A loop tryptophan flanked by glycines marked the binding site on the target, a type II toxin-antitoxin system HicB family antitoxin from unclassified Boseongicola (possibly a single domain of it). The binder was an antibody Fv. All structures and outcomes were computed predictions, untested by experiment.

Target: MPDSFGYPAEITLDEDGRHVVTIPDFGWGATDGATLAEALAEARDLLRELIAGAMREARSLPDPSAPSGQQVLVVPPVQIALKAAFYEAFAGQACRGAASLASSASLRAKCGPC

Starting Fv: VH: QVQLKESGPGLVAPSQSLSITCTVSGFSLTSDGVNWVRQPPGKGLEWLGMIFKGGGTFYNSALKSRLSISKDNSKSQVFLKMNSLHTDDTARYYCARQGDEFRLYWGQGTTLTVSS VL: DIQMTQSPASLSASVGETVTITCRASGNIKGGVAWYQQKQGKSPQLLVYYSDLLEDGVPSRFSGSGSGTQYSLKINSLQPEDFGSYYCQHGYYLSSTFGGGTKLEIK

The predicted pose of the binder on its target:
């Protein structure tokens, strides 16, 4: 259960030695840094952006994969983790009441067929 | 308003090098990356490479040995350099802003002809 | 690198028909697919991103779907302005690949 909303990240060196970070569970998103420490700091911000984007578009957050190979677990800033926890809890409540509250097209889109 | 405009030499001889400049406005190169894509006449789109907001670069593996992408954040310019040109490199060259979810927003493109 | 196999390469259909264009990725790209329309002589224009999200201003007759390695673009009730070429693209990792394209001709 991702109470912290941590996701495995992949770090790759480019030809100039820059560290490039991707977060594969989201299907997109990359960032970079000149050092490993900078790249990991950028990866926290990238993960914040990925989570915020999914919520903005009313999508479920992907289930985190177990880290494999040399992947590093990245945990987002606490503020977005709290928003994500509320988002997940709110989406669950909305689905249980959706038939009686089906006046909102936006709520229907978030839940799908309930 | 977001805009990208490609500017290049138009005509280049084989074996020489290409340099194309992408000038952007309406967004910062420190916030978004830029991709390069080309399209030979009558053919499909071919991704060439990208430069990230922090300056990291990645290239199409088939062309990697001949490509270089760089930028000048203060001038809002991204540069594509390609060495050892062949006639097969004749194409329209696009730069594109990379938005969230890897959405590309394209410039007008500029035509390069490689001919003797 | 992930390869994108797009089909069909060309397609003729009548106004009012529904068509579907597909892309198959050589590996799981987890919804990291965008679809572009390119009219003759113009730059590509984004239609759909992240598999099924419609870009603002794109008519609702366009829709995307898919997961894993299989993705589709569906055009309901074709209009005369829909002719042109269509491309899928993945941007999952440190590289990107376009599908081979589909030329849509409307009769």
């Amino acid at each position: 259960m991702p109470d912290s909303f941590g996701y495995p990240a992949e770090i790759t060196l480019d030809e100039d030695g820059r560290h490039v970070v991707t977060i594969p569970d989201f299907g997109w998103g990359a960032t970079d840094g000149a050092t490993l420490a900078e790249a990991l700091a950028e990866a926290r911000d990238l993960l914040r952006e990925l989570i915020a984007g999914a919520m903005r578009e009313a999508r479920s957050l992907p289930d985190p994969s177990a880290p494999s190979g040399q992947q590093v677990l990245v945990v987002p800033p606490v503020q977005i983790a709290l928003k994500a926890a509320f988002y997940e809890a709110f989406a669950g409540q909305a689905c249980r009441g959706a038939a009686s509250l089906a006046s909102s097209a936006s709520l229907r889109a978030k839940c799908g067929p309930c | 308003q977001v805009q990208l405009k490609e500017s290049g030499p138009g005509l280049v001889a084989p074996s020489q090098s290409l340099s194309i400049t992408c000038t952007v406005s309406g967004f910062s190169l420190t916030s978004d990356g830029v991709n390069w894509v080309r399209q030979p006449p009558g053919k499909g789109l071919e991704w060439l490479g990208m430069i990230f907001k922090g300056g990291g670069t990645f290239y199409n593996s088939a062309l990697k040995s001949r490509l270089s992408i760089s930028k000048d954040n203060s001038k809002s310019q991204v540069f594509l350099k390609m060495n050892s040109l062949h006639t097969d490199d004749t194409a329209r060259y696009y730069c594109a802003r990379q938005g969230d979810e890897f959405r590309l927003y394209w410039g007008q493109g500029t035509t390069l002809t490689v001919s003797s | 690198d992930i390869q994108m196999t797009q089909s069909p390469a060309s397609l003729s259909a009548s106004v009012g028909e529904t068509v579907t264009i597909t892309c198959r990725a050589s590996g799981n790209i987890k919804g990291g697919v965008a679809w572009y329309q390119q009219k003759q002589g113009k730059s590509p224009q984004l239609l759909v991103y992240y598999s099924d999200l419609l870009e603002d201003g794109v008519p609702s007759r366009f829709s995307g779907s898919g997961s894993g390695t299989q993705y589709s673009l569906k055009i309901n009730s074709l209009q005369p302005e829909d002719f042109g070429s269509y491309y899928c693209q993945h941007g999952y990792y440190l590289s990107s690949t376009f599908g081979g394209g589909t030329k849509l001709e409307i009769k």

Numbering is sequential along each chain, and residues not marked VH or VL belong to the target. Initially, CDR-H2 lay against the strand bearing D32, CDR-H3 against W28, and VL around P24 to G27. Each variant was built on and compared with the working design, the best so far, which changed only where stated.

## Variant 1

VH K53R/E101G altered a CDR-H2 lysine that grazed T31, D45 and E49, and a CDR-H3 glutamate that contacted W28 and paired with R59. Predicted binding trailed that of the starting design. No reliable pose emerged, leaving the cause unclear.

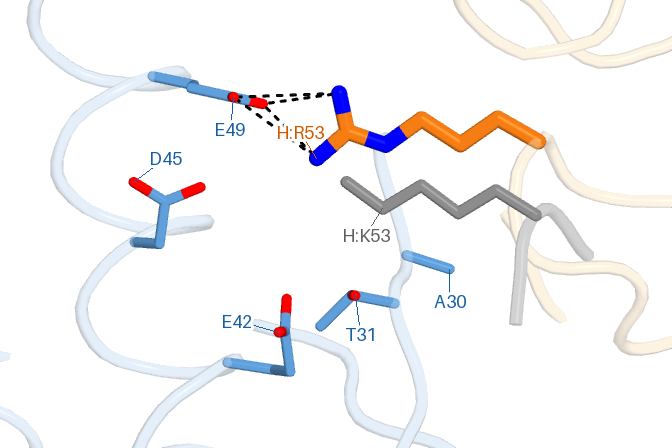
VH K53R near target T31, E42, D45 and E49, with the old side chain gray, the new one orange and target residues blue. Each close-up shows one of several predicted models, with close polar atoms joined by dashes; the discussion ignores those that don't recur across predictions.

## Variant 2

In CDR-H2, VH F52Y/G56H replaced a ring resting on A30 and a glycine whose backbone hydrogen-bonded to D32. The modelled hold on the target was looser. The pose was uncertain; either larger side chain may have crowded the strand.

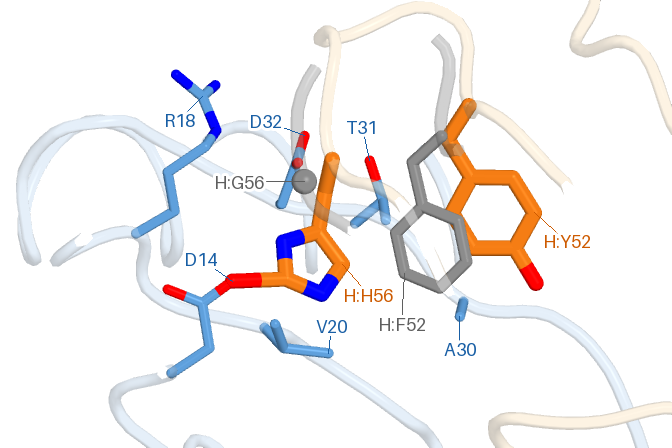
VH F52Y/G56H beside target R18, V20, A30 and D32.

## Variant 3

VH G55L with VL I29S changed another glycine bonded through its backbone to D32, and a CDR-L1 residue skimming G27. The pair greatly weakened predicted binding. No dependable pose resulted. Leucine may have distorted the CDR-H2 turn, or serine may have loosened CDR-L1.

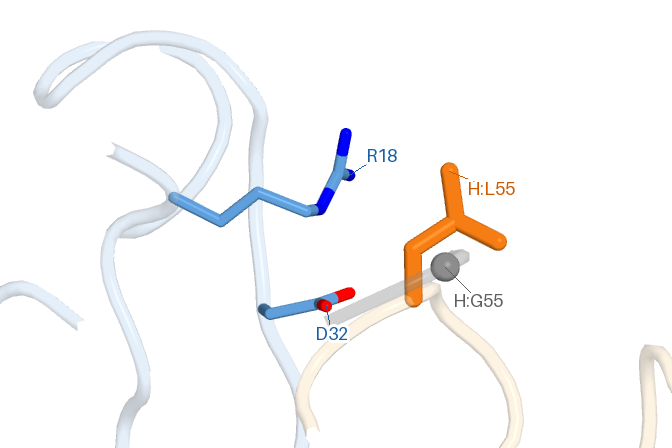
VH G55L near target R18 and D32.

## Variant 4

VH G54R/G56A replaced glycines that both made backbone hydrogen bonds to D32, the first also to R18. Predicted binding surpassed that of the starting design, and this became the working design. Both kept their D32 bonds. VH R54 formed salt bridges with E38 and E42, while VH A56 nestled against R18 and D32, although CDR-H3 lost its salt bridges to R56 and R59. Either the added charge or the methyl packing could have helped.

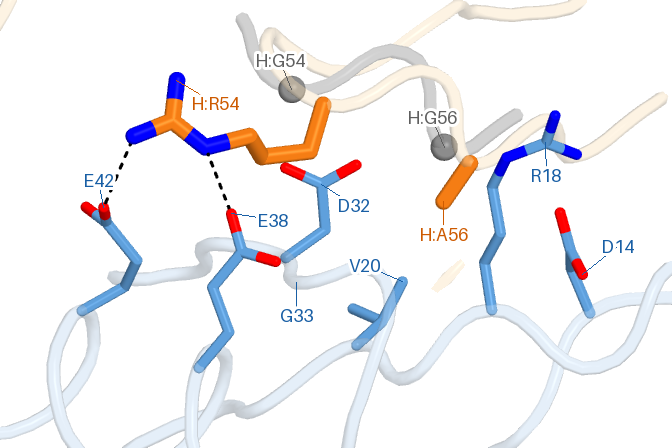
VH G54R/G56A among target R18, D32, E38 and E42.

## Variant 5

VH A56G/F58E removed that methyl group and a CDR-H2 ring lying on D14 and V20. The computed hold was looser. VH G56 retained only its backbone bond, and VH E58 scarcely reached V20. Lost methyl packing or an acid placed near D14 may have been responsible.

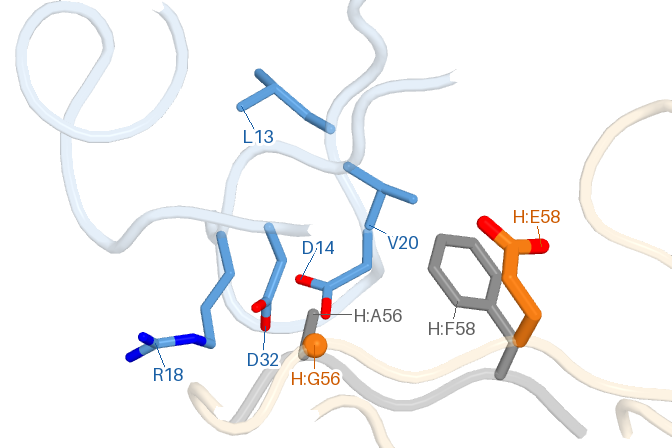
VH A56G/F58E near target D14, R18, V20 and D32.

## Variant 6

VH E101S with VL V33I (CDR-L1) changed residues that only brushed W28, the glutamate also R56. Predicted binding was essentially unchanged. VH S101 settled on W28 and VL I33 stayed peripheral, suggesting little need for the glutamate's charge.

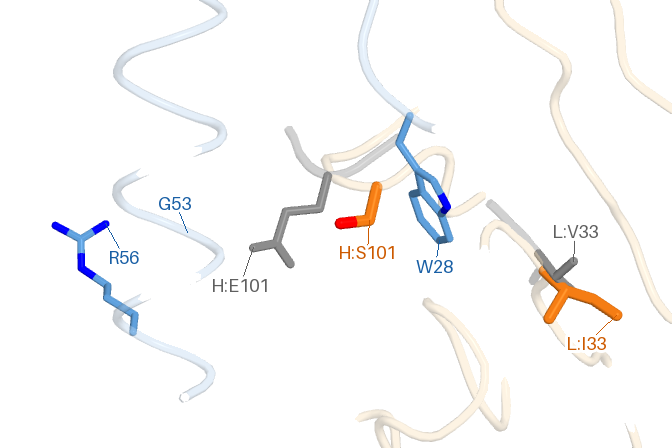
VH E101S and VL V33I around target W28, G53 and R56.

## Variant 7

VH K53Y with VL G91L replaced a lysine now paired with E42 and a CDR-L3 glycine at the edge of W28. Predicted binding fell far below that of the working design. The complex could not be placed confidently. Losing the charge pair or adding bulk beside W28 were both plausible causes.

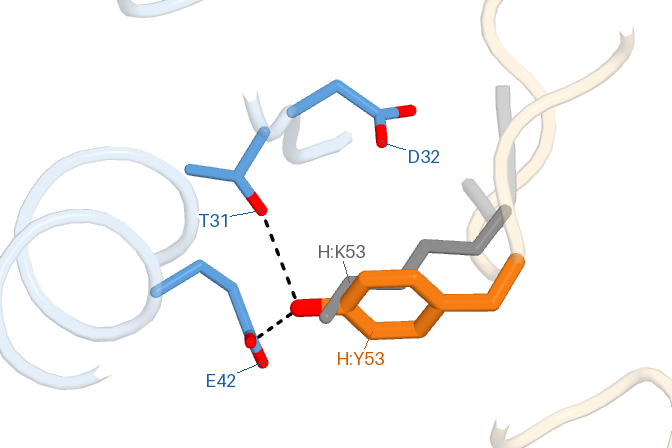
VH K53Y near target T31, D32 and E42.

## Variant 8

VH A56R with VL K30F replaced the alanine against R18 and D32 and a CDR-L1 lysine salt-bridged to D25. The modelled hold was much looser. No reliable pose was found. Arginine probably fitted poorly beside the like-charged R18, and phenylalanine could not pair with D25.

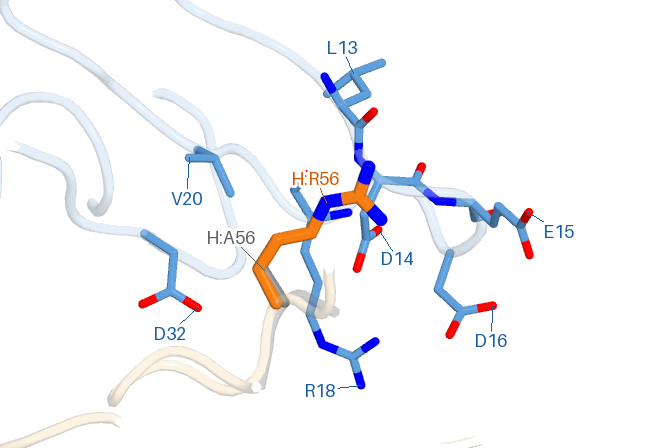
VH A56R, laid onto the earlier design's pose, near target D14, R18, V20 and D32.

## Variant 9

VH A56I with VL I29V enlarged the same alanine and trimmed the residue skimming G27. The pair weakened predicted binding. VL V29 lost contact, while VH I56 spread across R18, V20 and A30 to D32 but lacked the backbone bond. The pose shifted and VH K53 left E42, suggesting that isoleucine displaced the loop.

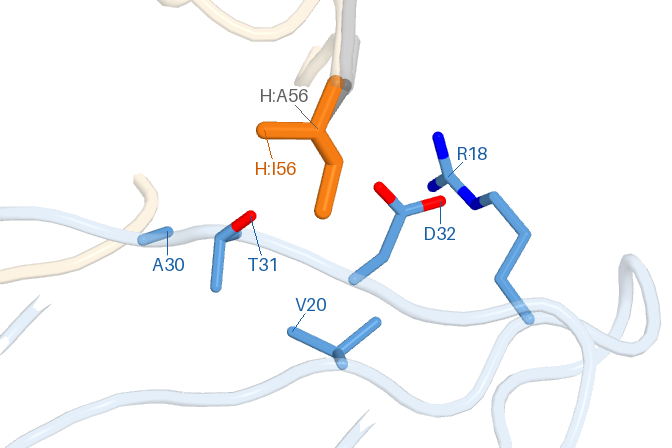
VH A56I near target R18, V20, A30, T31 and D32, with the old binder laid onto the new pose.

## Variant 10

VH F58V with VL Y93N replaced the ring on D14 and V20 and a CDR-L3 tyrosine that lay along T22, P24 and G27, hydrogen-bonding to the target backbone. Predicted binding far surpassed that of the working design, and both substitutions were retained. VH V58 kept the V20 contact, VL N93 only grazed E10 and T22, and VH R54 added packing on E38. Shedding bulk may have eased seating, but the contacts did not explain so large a gain.

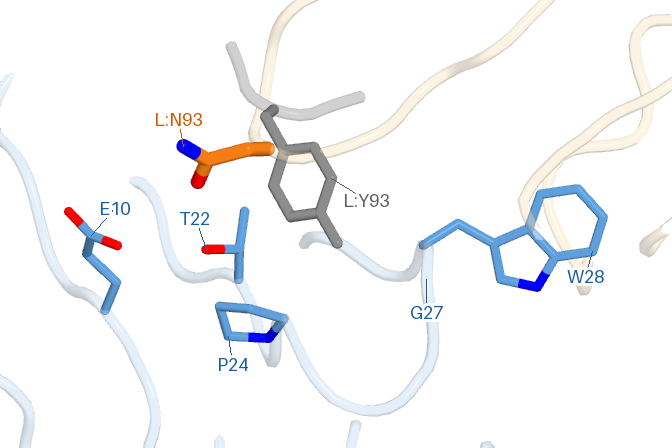
VL Y93N near target E10, T22, P24 and G27.

## Variant 11

VL K30F/L53I changed the lysine paired with D25 and a CDR-L2 leucine against E57. The computed hold was looser. VL I53 still met E57, and VL F30 lay on D25, F26 and P62. That packing apparently did not compensate for the lost salt bridge, although VH K53 also parted from E42.

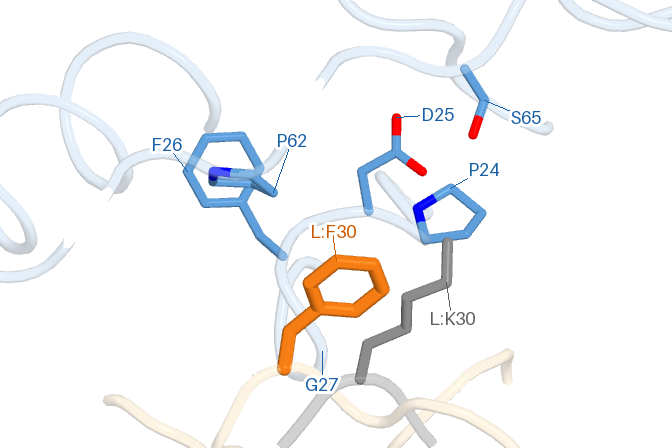
VL K30F beside target D25, F26 and P62.

## Variant 12

VH V58N/E101Q altered residues resting on V20 and W28, respectively. Predicted binding stayed about level. VH Q101 remained on W28 while VH N58 made no lasting contact, so neither the valine's packing nor the glutamate's charge appeared essential.

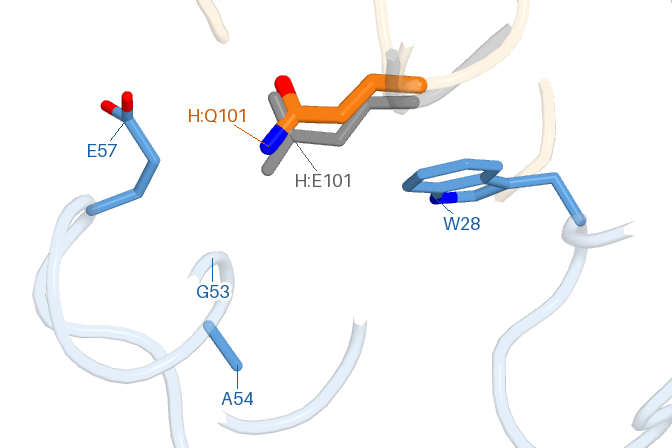
VH E101Q near target W28, G53 and E57.

## Variant 13

VH R54Y with VL Y49S replaced the arginine bridging E38 and E42 and a framework tyrosine brushing E57. Predicted binding resembled that of the working design. VL S49 lost contact. VH Y54 bonded to R18 and D32 through its backbone and hydrogen-bonded to E42, so a positive charge seemed optional there.

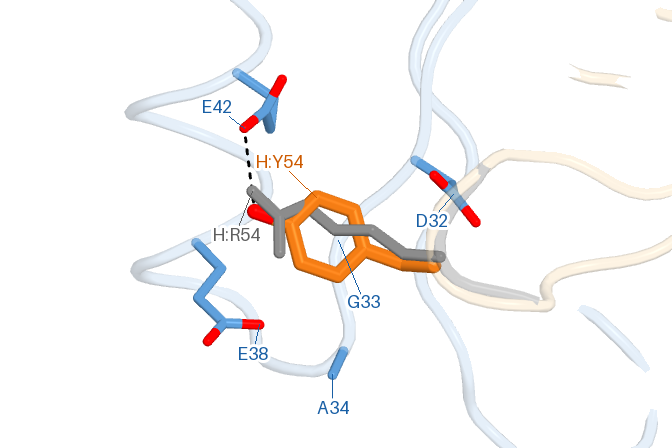
VH R54Y beside target D32, G33, E38 and E42.

## Variant 14

VH R54G with VL Y92F removed the same arginine side chain and the hydroxyl of a CDR-L3 ring on P24 and G27. The modelled hold was neither firmer nor looser. VL F92 packed as before, and VH G54 kept only the backbone bond to D32. This pointed indirectly to VH A56 as the source of the gain in variant 4.

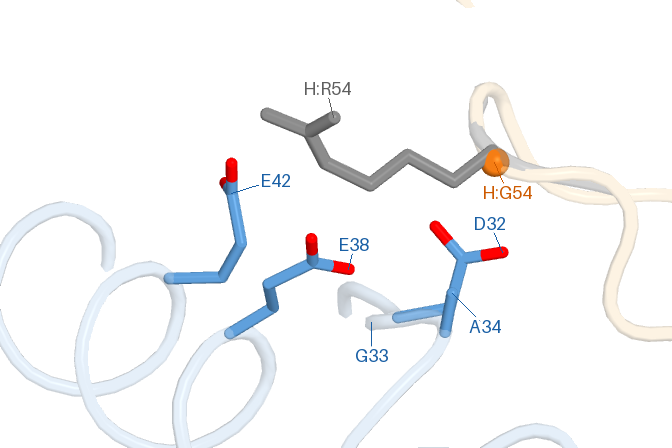
VH R54G near target D32, E38 and E42.

## Variant 15

VH T57N with VL V33R changed a CDR-H2 threonine whose backbone bonded to D14 and a valine without steady target contact. The pair weakened predicted binding. The D14 bond persisted and VL R33 found no target partner, so the contacts offered no explanation. A charge in a normally buried VL position may have been disruptive.

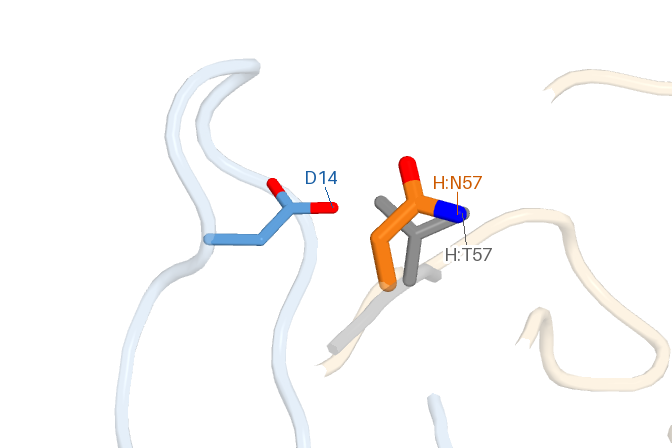
VH T57N beside target D14.

## Variant 16

VH F102G with VL L94V shrank a CDR-H3 residue on W28 and a CDR-L3 residue on V20 and T22. Predicted binding surpassed that of the working design, and both were carried forward. VH G102 hardly reached W28, and VL V94 had no steady contact. Relief of crowding was possible, but no new interaction accounted for the gain.

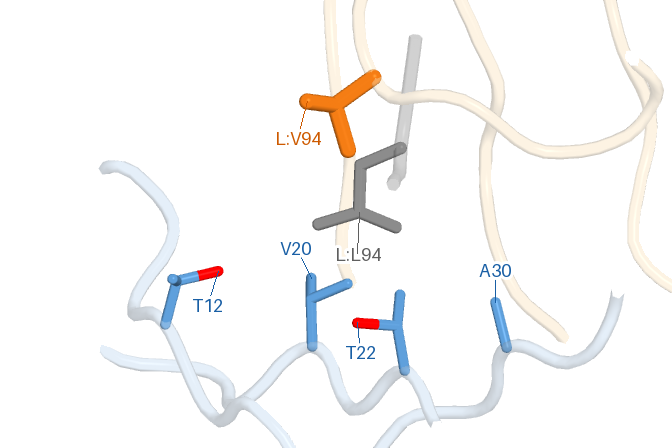
VL L94V near target T12, V20, T22 and A30.

## Variant 17

VL K30R/Y92I replaced the lysine paired with D25 and the tyrosine now on G27 and W28. The computed hold was about the same. VL R30 preserved the salt bridge, while VL I92 kept the packing and added a backbone hydrogen bond with G29. Both probably served much as their predecessors had.

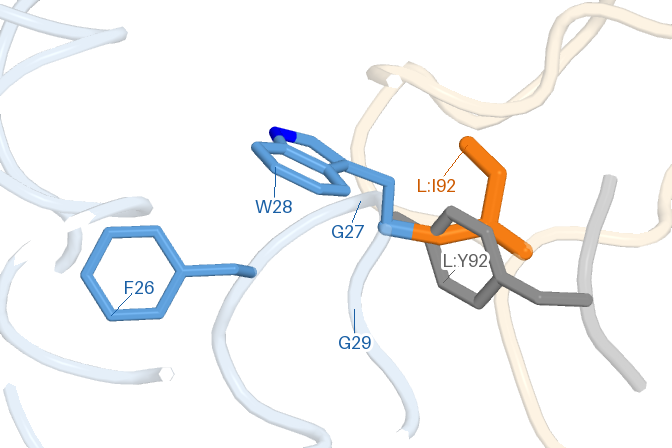
VL Y92I beside target G27, W28 and G29.

## Final design and site preferences

Variant 16 was the best overall, combining VH G54R/G56A/F58V/F102G with VL Y93N/L94V. Its interface was modelled confidently, and its predicted binding far exceeded that of the starting design.

Final Fv: VH: QVQLKESGPGLVAPSQSLSITCTVSGFSLTSDGVNWVRQPPGKGLEWLGMIFKRGATVYNSALKSRLSISKDNSKSQVFLKMNSLHTDDTARYYCARQGDEGRLYWGQGTTLTVSS VL: DIQMTQSPASLSASVGETVTITCRASGNIKGGVAWYQQKQGKSPQLLVYYSDLLEDGVPSRFSGSGSGTQYSLKINSLQPEDFGSYYCQHGYNVSSTFGGGTKLEIK

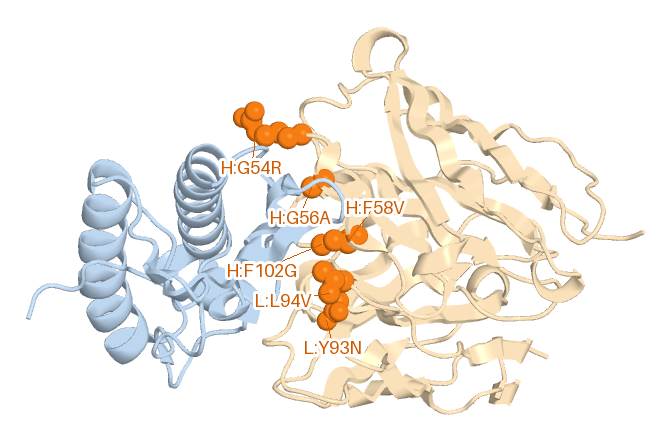
The final complex, with the target pale blue, the binder pale orange and side chains differing from the start as orange spheres.

Although substitutions were tested only in pairs, the predictions favored an interface built on CDR-H2, with the backbone of VH 54 to 56 bonded to D32 and VH F52 covering V20 and A30 to D32. They favored glycine at VH 55, alanine at VH 56, lysine at VH 53 facing E42, and lysine or arginine at VL 30 facing D25. W28 was covered by VH 101, VL Y50 and a hydrophobic residue at VL 92, while VL D52 paired with R59. VH 54 and 101 tolerated varied side chains, and smaller residues were favored at VH 58 and 102 and VL 93 and 94.

The predictions argued against bulk at VH 55, VH 56 or VL 91, an acid at VH 58, arginine at VL 33, and loss of the positive charges facing D25 and E42 at VL 30 and VH 53.